# How a Helical Minibinder Meets a Serratia RHS Core Domain

The target is the RHS repeat-associated core domain-containing protein from Serratia, or possibly one domain of it.

Target sequence: MGCYLTPDPIGLAGGENPYAYVKNPLAWIDPLGLVPCPFKFSNNFETKLKKHAQDIYETSRKLGVPVAKGDKEGMKNFILSIVNDGSNLANPKFPWNTIESTSAYVKGKAVVLVNNSTNEILTFLHKDRISSFLQEAIK

The starting design is a minibinder of 82 residues.

Starting binder sequence: DAARRRREAILRLRRRFQEMKDDYMRRKGLRPEDVDEDDVNEIAGDFVYKFMNRRDPDELFAEEGLREFRRDAERLFERFFQ

In silico complex, binder last:
């Protein structure tokens, strides 16, 4: 079963929406009418951006796509670029906290966790500063 | 199949860890905003990982295993929240 575009959580307009992932929505709709649900940030995610800002700057710089200090939209776009690329999917399903089904996306030293049930981005972590549990999960 | 049983065990132990952490915080008068949830989730991950890897899988949820889990978790909370 596919997840469909939710009504109006995303106004697709060339990179202005933090959920922007397709410049032409009709172009990415598959012939069976199934499309991936967009990833989204929780209402309080800006607190996590502040906590993880230095990790975001470090990891984005090392990937050659540096995010400017204080650029919250740039930080969100960096995170979205990671989860919107399926080749970054390191683990499609593992328990995290009390969440039964979490995905981990990894690009360079950047680790992004997603709640599979809600498509919410849970947190951003630096690969060298994570638990043994997460190290095992993303191998 | 073994991977599925391991994931299920992890989820059960992480849920128990969170219940015990919430209980500890209530007993000590600590509020949720006084703690960074990412930090808690990472120490939980290390704790559960080490607990499972140092014990027989068949004994994880036996009475003695759960008793050791509780004892070790309480000692961890004493260090983490101090």
């Amino acid at each position: 079963m596919g997840c469909y575009l939710t009504p109006d959580p995303i106004g697709l307009a060339g990179g202005e929406n933090p959920y922007a992932y397709v410049k032409n929505p009709l172009a990415w709709i598959d012939p069976l009418g199934l499309v991936p649900c967009p990833f989204k940030f929780s209402n309080n995610f800006e607190t996590k951006l502040k906590k993880h800002a230095q990790d975001i700057y470090e990891t984005s710089r090392k990937l050659g796509v540096p995010v400017a200090k204080g650029d919250k939209e740039g930080m969100k776009n960096f995170i979205l670029s990671i989860v919107n690329d399926g080749s970054n999917l390191a683990n499609p399903k593992f328990p995290w906290n009390t969440i039964e089904s979490t995905s981990a996306y990894v690009k360079g030293k950047a680790v992004v966790l997603v709640n599979n049930s809600t498509n919410e981005i849970l947190t951003f972590l630096h690969k060298d500063r994570i638990s043994s549990f997460l190290q095992e999960a993303i191998k | 199949d073994a991977a599925r049983r391991r994931r299920e065990a992890i989820l059960r132990l992480r849920r128990r860890f969170q219940e015990m952490k919430d209980d500890y915080m209530r007993r000590k008068g600590l509020r949720p905003e006084d703690v960074d949830e990412d930090d808690v989730n990472e120490i939980a991950g290390d704790f559960v990982y080490k607990f499972m890897n140092r014990r027989d899988p068949d004994e994880l949820f036996a009475e003695e295993g759960l008793r050791e889990f509780r004892r070790d978790a309480e000692r961890l909370f004493e260090r983490f929240f101090q």

Two of the binder's helices do most of the touching. On the first, Arg7, Ile10 and Leu11 lie against the target's Pro95, while Arg14, Arg15 and Gln18 reach Asn97 and Thr98 in the same loop. The second helix begins at an acidic stretch, Glu37, Asp38 and Asp39, which pairs with the target's Lys48 and Lys51. Farther along, Asn41 rests on Trp96 and Asn97, Glu42 and Asp46 hydrogen-bond around Ser131 and Ser132, and Tyr49 covers Phe133. The target therefore offers a positively charged patch, an exposed tryptophan and a greasy spot edged with serines.

Everything here, poses and rankings alike, comes from computed structures; nothing has been measured. Each round changes the best design so far, called the baseline.

## The first helix at Pro95 and Phe133

Does the exact shape of a greasy side chain matter here? The substitution is isoleucine 10 to leucine. In the starting design, Ile10 packs against the target's Pro95 and Phe133.

The variant ranks lower in the predictions, so Ile10 stays. Leucine's placement is too uncertain to list its contacts. The two side chains match in size and greasiness but branch differently, so shape is the likely issue.

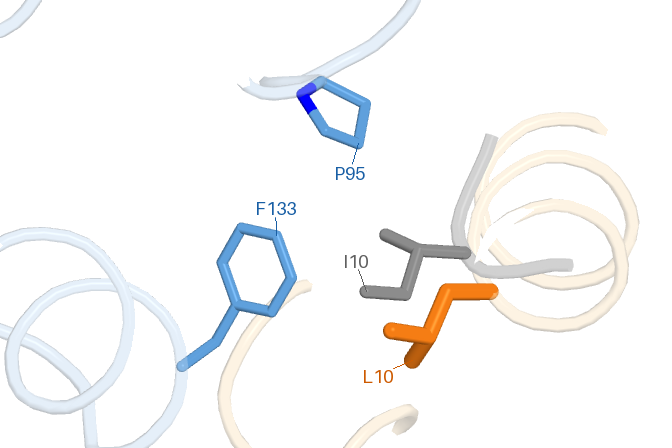
Close-up of isoleucine 10 to leucine, with the old side chain in gray, the new one in orange and the target's Pro95 and Phe133 in blue. These views use one predicted model apiece and draw its polar contacts as dashes; the text goes by what most predictions agree on, which may be fewer bonds.

## The second helix across Trp96

What if two polar residues facing the target both become nonpolar? This round pairs asparagine 41 to alanine with glutamate 42 to methionine. Asn41 lies on Trp96 and Asn97. Glu42 packs on Ile130 and Ser131 and hydrogen-bonds to Ser131, including its backbone.

Predicted affinity increases, and both substitutions carry forward. Ala41 keeps the contacts with Trp96 and Asn97, while Met42 gives up the hydrogen bonds and adds Trp96 to its packing surface. A flexible, greasy side chain probably suits the tryptophan better than a charged one, though the pair was tested together and neither change can claim the gain.

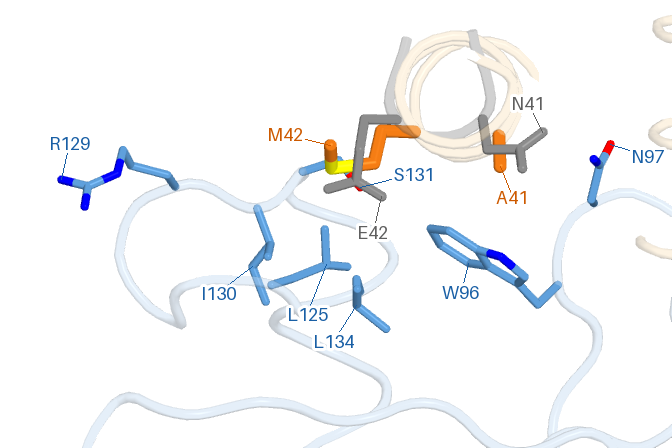
Close-up of asparagine 41 to alanine and glutamate 42 to methionine, with the target's Trp96, Asn97, Leu125, Arg129, Ile130, Ser131 and Leu134.

Would a slightly larger greasy residue fill more space at position 41? Alanine 41 to valine tests this where Ala41 already touches Trp96 and Asn97.

Computed binding holds about level, and the baseline keeps Ala41. Valine meets the same two target residues. Around it, Arg14 and Gln18 gain contacts with Asn97, while Ile10 loses Pro95 and Asp46 loses its packing on Ser132. These small trades may roughly cancel.

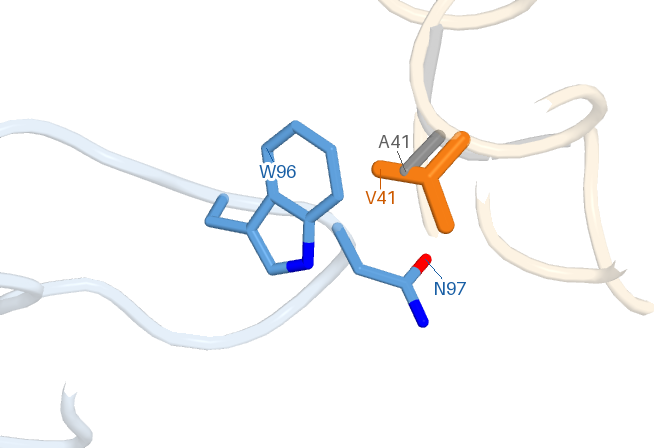
Close-up of alanine 41 to valine, with the target's Trp96 and Asn97.

## The lysine patch

Can an acidic residue do more with a longer reach? Aspartate 38 to glutamate keeps the negative charge and adds one carbon to the side chain. Asp38 forms a salt bridge with Lys48, hydrogen-bonds to His52 and Thr123, and packs on Thr123.

The substitution is predicted to strengthen binding, and Glu38 joins the baseline. It keeps every one of those contacts and adds a salt bridge with Lys51. The extra length is the likely reason, since it lets one negative charge serve two lysines.

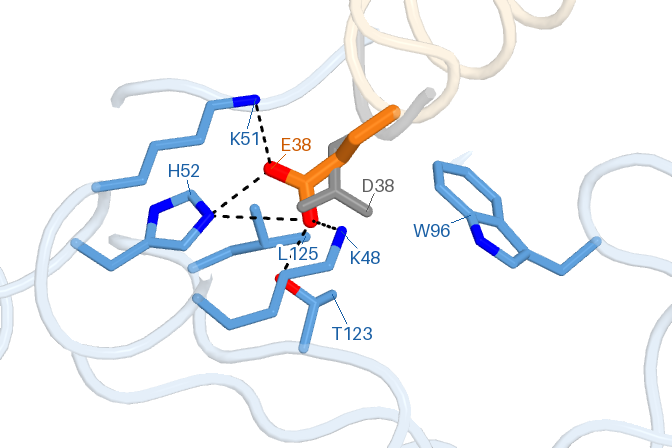
Close-up of aspartate 38 to glutamate, with the target's Lys48, Lys51, His52, Trp96, Thr123 and Leu125.

## The second helix between Trp96 and Phe133

Is there room for a side chain at a glycine facing the target? Glycine 45 to alanine adds a single methyl group. Gly45 only grazes Phe133.

The variant ranks higher, and Ala45 is carried forward. It now packs on both Trp96 and Phe133. Nearby, Arg14 gains a hydrogen bond to Asn97 and Glu38 settles against Lys48. The simplest inference is that the methyl group fills a small greasy gap.

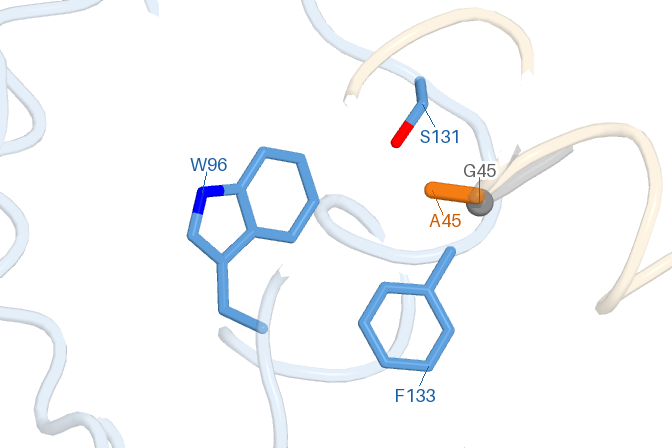
Close-up of glycine 45 to alanine, with the target's Trp96, Ser131 and Phe133.

How much side chain can position 41 take? Alanine 41 to lysine puts a long, positively charged chain where the small Ala41 rests on Trp96 and Asn97.

Computed binding goes down sharply, so Ala41 stays. No reliable contacts can be read for the lysine. Asparagine, alanine and valine all fit against Trp96 here, so lysine's length, its charge or both are the probable trouble.

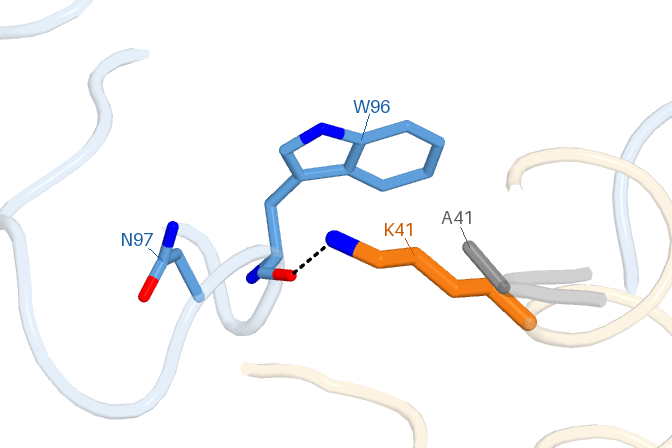
Close-up of alanine 41 to lysine, with the target's Trp96 and Asn97.

## From the lysine patch to Pro95

How much depends on the acid at position 38? Glutamate 38 to alanine removes it. Glu38 packs on Lys48, forms salt bridges with Lys48 and Lys51, and hydrogen-bonds to His52 and Thr123.

Predicted affinity decreases by a wide margin, and Glu38 is kept. The model does not place the variant with confidence. Alanine has neither charge nor hydrogen-bonding groups in its side chain, so it cannot replace what glutamate offers the two lysines.

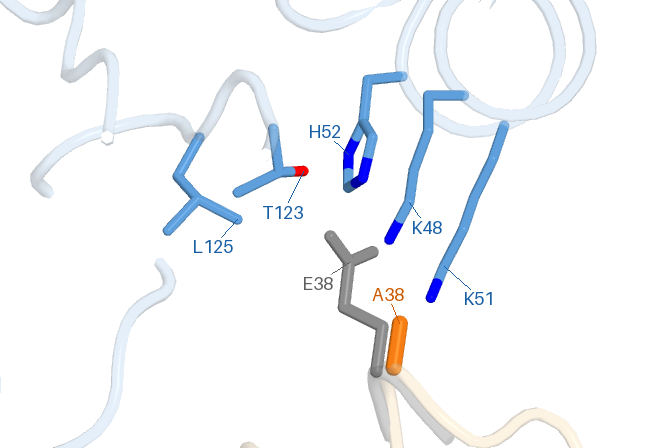
Close-up of glutamate 38 to alanine, laid onto the earlier design's pose, with the target's Lys48, Lys51, His52, Thr123 and Leu125.

Could an aromatic ring improve on an arginine that sits near a lysine? The substitution is arginine 7 to phenylalanine. Arg7 packs on Pro95, but its positive charge lies close to that of the target's Lys93.

The variant ranks far lower, and Arg7 remains. The binder shifts in its predicted pose, and Phe7 finds no lasting contact with the target. Relieving the like charges evidently does not make up for this, but the contacts do not show what drives the shift.

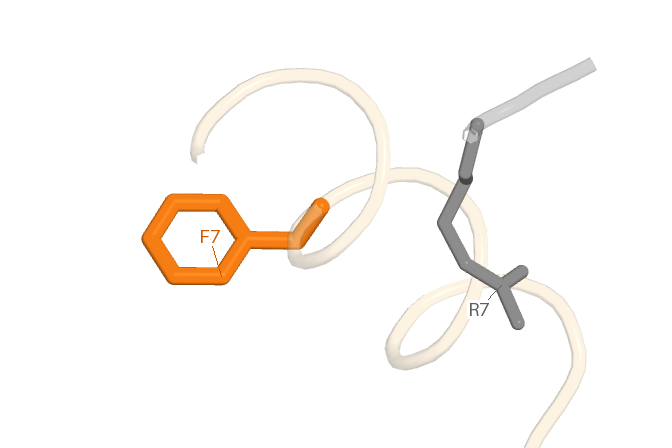
Close-up of arginine 7 to phenylalanine, with the old binder laid onto the new pose and no target residue close enough to be drawn.

## The second helix, from Ser132 back to Lys51

What happens when two neighboring residues both gain bulk? Alanine 45 to threonine is combined with aspartate 46 to tyrosine. Ala45 packs on Trp96 and Phe133, while Asp46 packs on Ser131 and hydrogen-bonds to the backbone of Ser132.

The pair is predicted to weaken binding greatly, and neither substitution is kept. Both new side chains lack a dependable placement. Tyrosine takes away the negative charge at 46 and threonine crowds 45 a little, but the round cannot say which matters more.

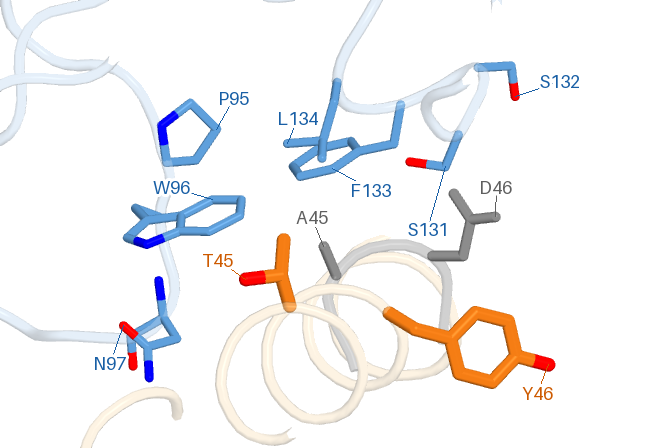
Close-up of alanine 45 to threonine and aspartate 46 to tyrosine, with the target's Pro95, Trp96, Asn97, Ser131, Ser132, Phe133 and Leu134.

With Ala45 now in place, does position 38 still need the longer acid? Glutamate 38 to aspartate restores the original residue. Glu38 has salt bridges with Lys48 and Lys51, packing on Lys48, and hydrogen bonds to His52 and Thr123.

Computed binding falls a long way, and Glu38 stays. Aspartate keeps the Lys48 salt bridge and both hydrogen bonds, but loses Lys51 and the packing on Lys48. Its shorter reach fits that loss, although the drop looks large for so few contacts.

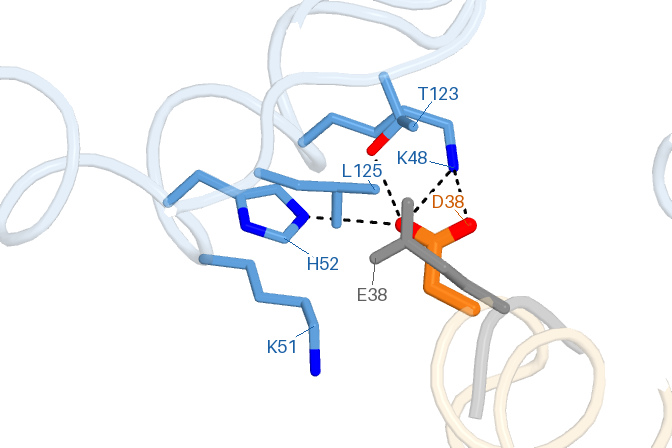
Close-up of glutamate 38 to aspartate, with the target's Lys48, Lys51, His52, Thr123 and Leu125.

## Thr98 and the serine edge

Does an arginine with little to hold still count? Arginine 15 to asparagine changes a residue that makes only slight contact with Thr98.

The variant ranks much lower, and Arg15 is retained. Yet Asn15 packs on Thr98 more fully than arginine did. The one recorded loss is Glu38's packing on Lys48, across the interface. These contacts do not explain so large a drop.

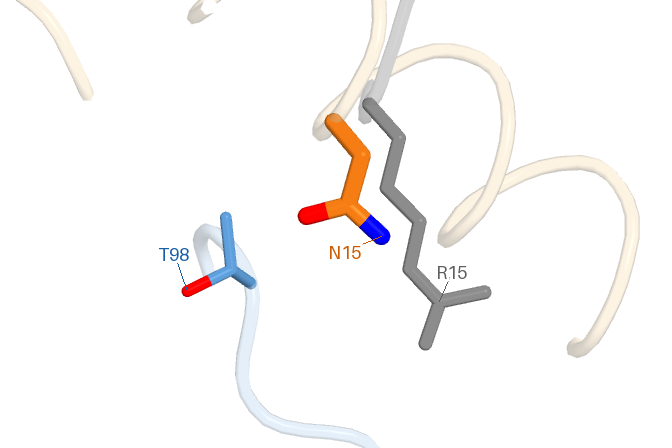
Close-up of arginine 15 to asparagine, with the target's Thr98.

Can a small polar residue stand in for the acid at position 46? Aspartate 46 to serine is tried alone. Asp46 packs on Ser131 and hydrogen-bonds to the backbone of Ser132.

Predicted affinity drops heavily, so Asp46 stays. Serine's position is not well defined. It can hydrogen-bond in principle, but it is shorter and uncharged, which probably makes it a poor substitute.

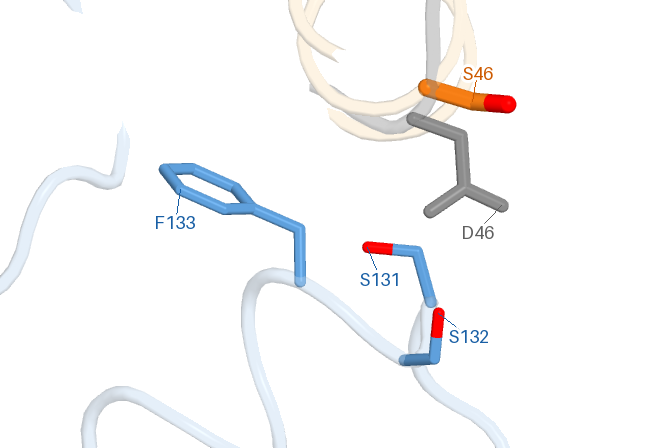
Close-up of aspartate 46 to serine, with the target's Ser131, Ser132 and Phe133.

## Lys51 and Phe133

Can the interface accept two new arginines? Aspartate 36 to arginine and alanine 45 to arginine are made together. Asp36 forms a salt bridge with Lys51, and Ala45 packs on Trp96 and Phe133.

This pair ranks far below the baseline, and both original residues stay. Neither arginine can be placed with confidence. Arg36 would bring a positive charge toward a lysine, and Arg45 would put a long charged chain in a snug greasy spot. Either could hurt, and their shares cannot be separated.

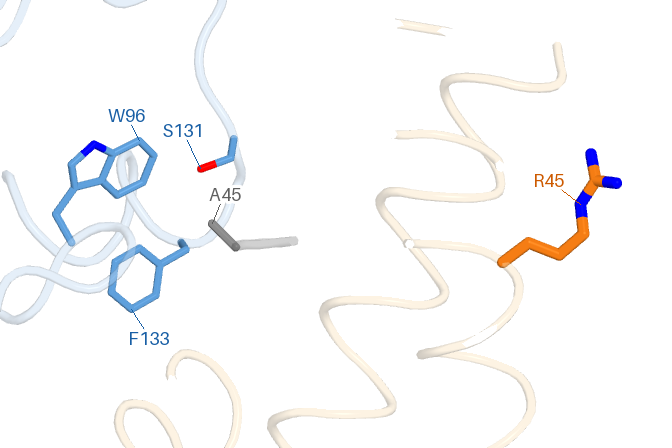
Close-up of alanine 45 to arginine, laid onto the earlier design's pose, with the target's Trp96, Ser131 and Phe133.

What if the second helix changes near both ends of its contact surface? Aspartate 39 to proline is joined by tyrosine 49 to glutamate. Asp39 forms a salt bridge with Lys51. Tyr49 packs on Ser132, Phe133 and Glu136, and hydrogen-bonds to Glu136.

Computed binding goes down steeply, and neither substitution is adopted. The new contacts are unresolved. Proline removes a charge and tends to disturb helices, while Glu49 would face the like-charged Glu136, so the blame cannot be divided.

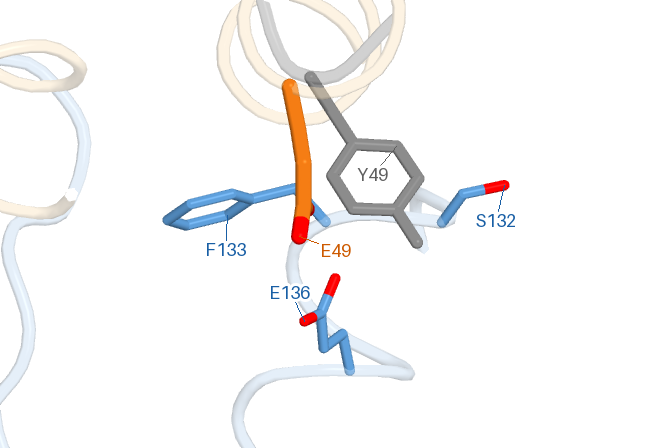
Close-up of tyrosine 49 to glutamate, laid onto the earlier design's pose, with the target's Ser132, Phe133 and Glu136.

## Asn97 and the far end of the second helix

Can both helices give up a charged residue at once? Arginine 14 to valine is paired with glutamate 38 to serine. Arg14 packs on and hydrogen-bonds to Asn97, and Glu38 holds Lys48, Lys51, His52 and Thr123.

The double variant is predicted to bind far more weakly, and both charged residues remain. Its contacts cannot be read reliably. Serine lacks the charge to pair with the lysines and valine cannot hydrogen-bond through its side chain, but the two effects are not isolated.

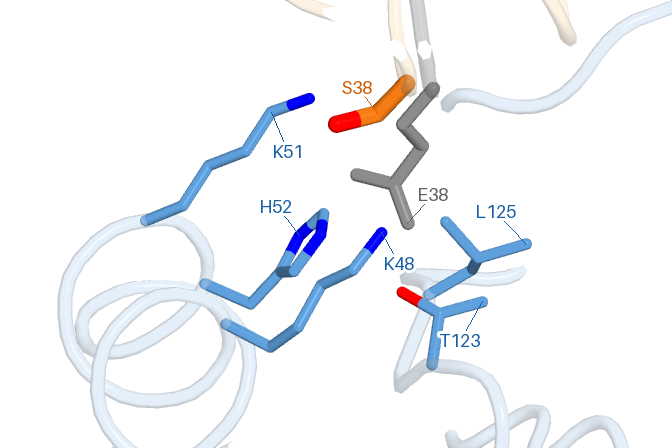
Close-up of glutamate 38 to serine, laid onto the earlier design's pose, with the target's Lys48, Lys51, His52, Thr123 and Leu125.

Does the charge at position 14 matter by itself? Arginine 14 to glutamate reverses it, in the place where Arg14 packs on and hydrogen-bonds to Asn97.

The variant ranks far lower, and Arg14 stays. No trustworthy contact is seen for Glu14. The reversed charge and shorter chain are plausible reasons, though the contacts alone cannot confirm either.

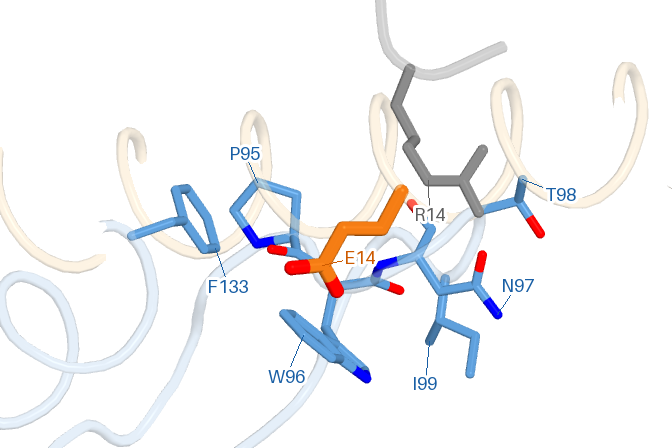
Close-up of arginine 14 to glutamate, laid onto the earlier design's pose, with the target's Pro95, Trp96, Asn97, Thr98, Ile99 and Phe133.

Is the ring at position 49 needed, or will a small polar group do? Tyrosine 49 to asparagine removes the ring that packs on Ser132, Phe133 and Glu136, along with its hydrogen bond to Glu136.

A large loss of predicted affinity follows, and Tyr49 is kept. Asparagine settles into no clear position. It is too small and polar to cover Phe133 as an aromatic ring can, which is the likely reason.

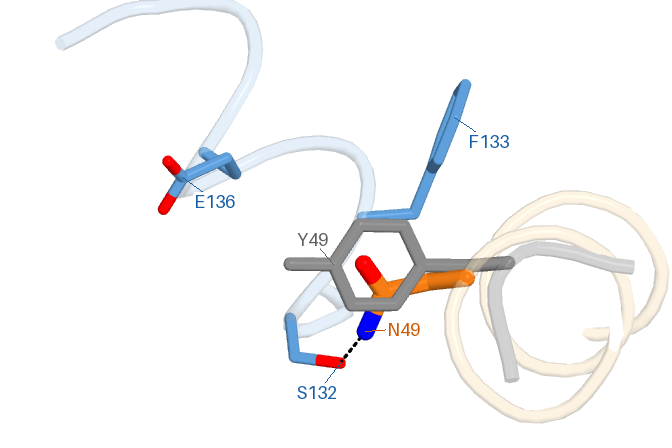
Close-up of tyrosine 49 to asparagine, with the target's Ser132, Phe133 and Glu136.

## The best design

The overall best is the baseline that took shape when Ala45 was added. It carries four substitutions from the start: aspartate 38 to glutamate, asparagine 41 to alanine, glutamate 42 to methionine and glycine 45 to alanine. It ranks far above the starting design, with a confidently predicted interface.

Best binder sequence: DAARRRREAILRLRRRFQEMKDDYMRRKGLRPEDVDEEDVAMIAADFVYKFMNRRDPDELFAEEGLREFRRDAERLFERFFQ

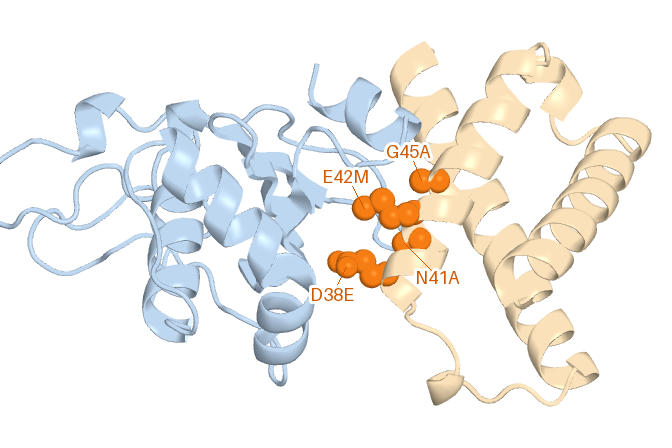
The whole final complex, with the target in pale blue, the binder in pale orange and the side chains that differ from the start as orange spheres.

## What this target wants from a binder

The predictions favor a negative charge with reach at the lysine patch. Glutamate at 38 engages both Lys48 and Lys51, aspartate ranks lower in two different backgrounds, and alanine ranks far lower. Asp36 and Asp39 also pair with Lys51, but they were changed only alongside other residues, so their own weight is unknown.

Against Trp96 and Phe133, they favor small or greasy side chains. Position 41 accepts alanine or valine about equally, but not lysine. Alanine beats glycine at 45, and larger residues there appeared only in pairs that did poorly. Methionine at 42 looks suitable, though it arrived together with Ala41. Isoleucine is preferred to leucine at 10, and position 49 calls for tyrosine's aromatic ring.

Polar and charged anchors matter at the edges. Asp46 suits the serine edge better than serine does, and Arg14 suits Asn97 better than glutamate does. Arg7 and Arg15 are also best left alone, even though their contacts do not fully explain why.

What to avoid, then, is shortening or removing the acid at 38, placing a long charged chain against Trp96, or trading away Asp46 or Tyr49 for a small polar residue.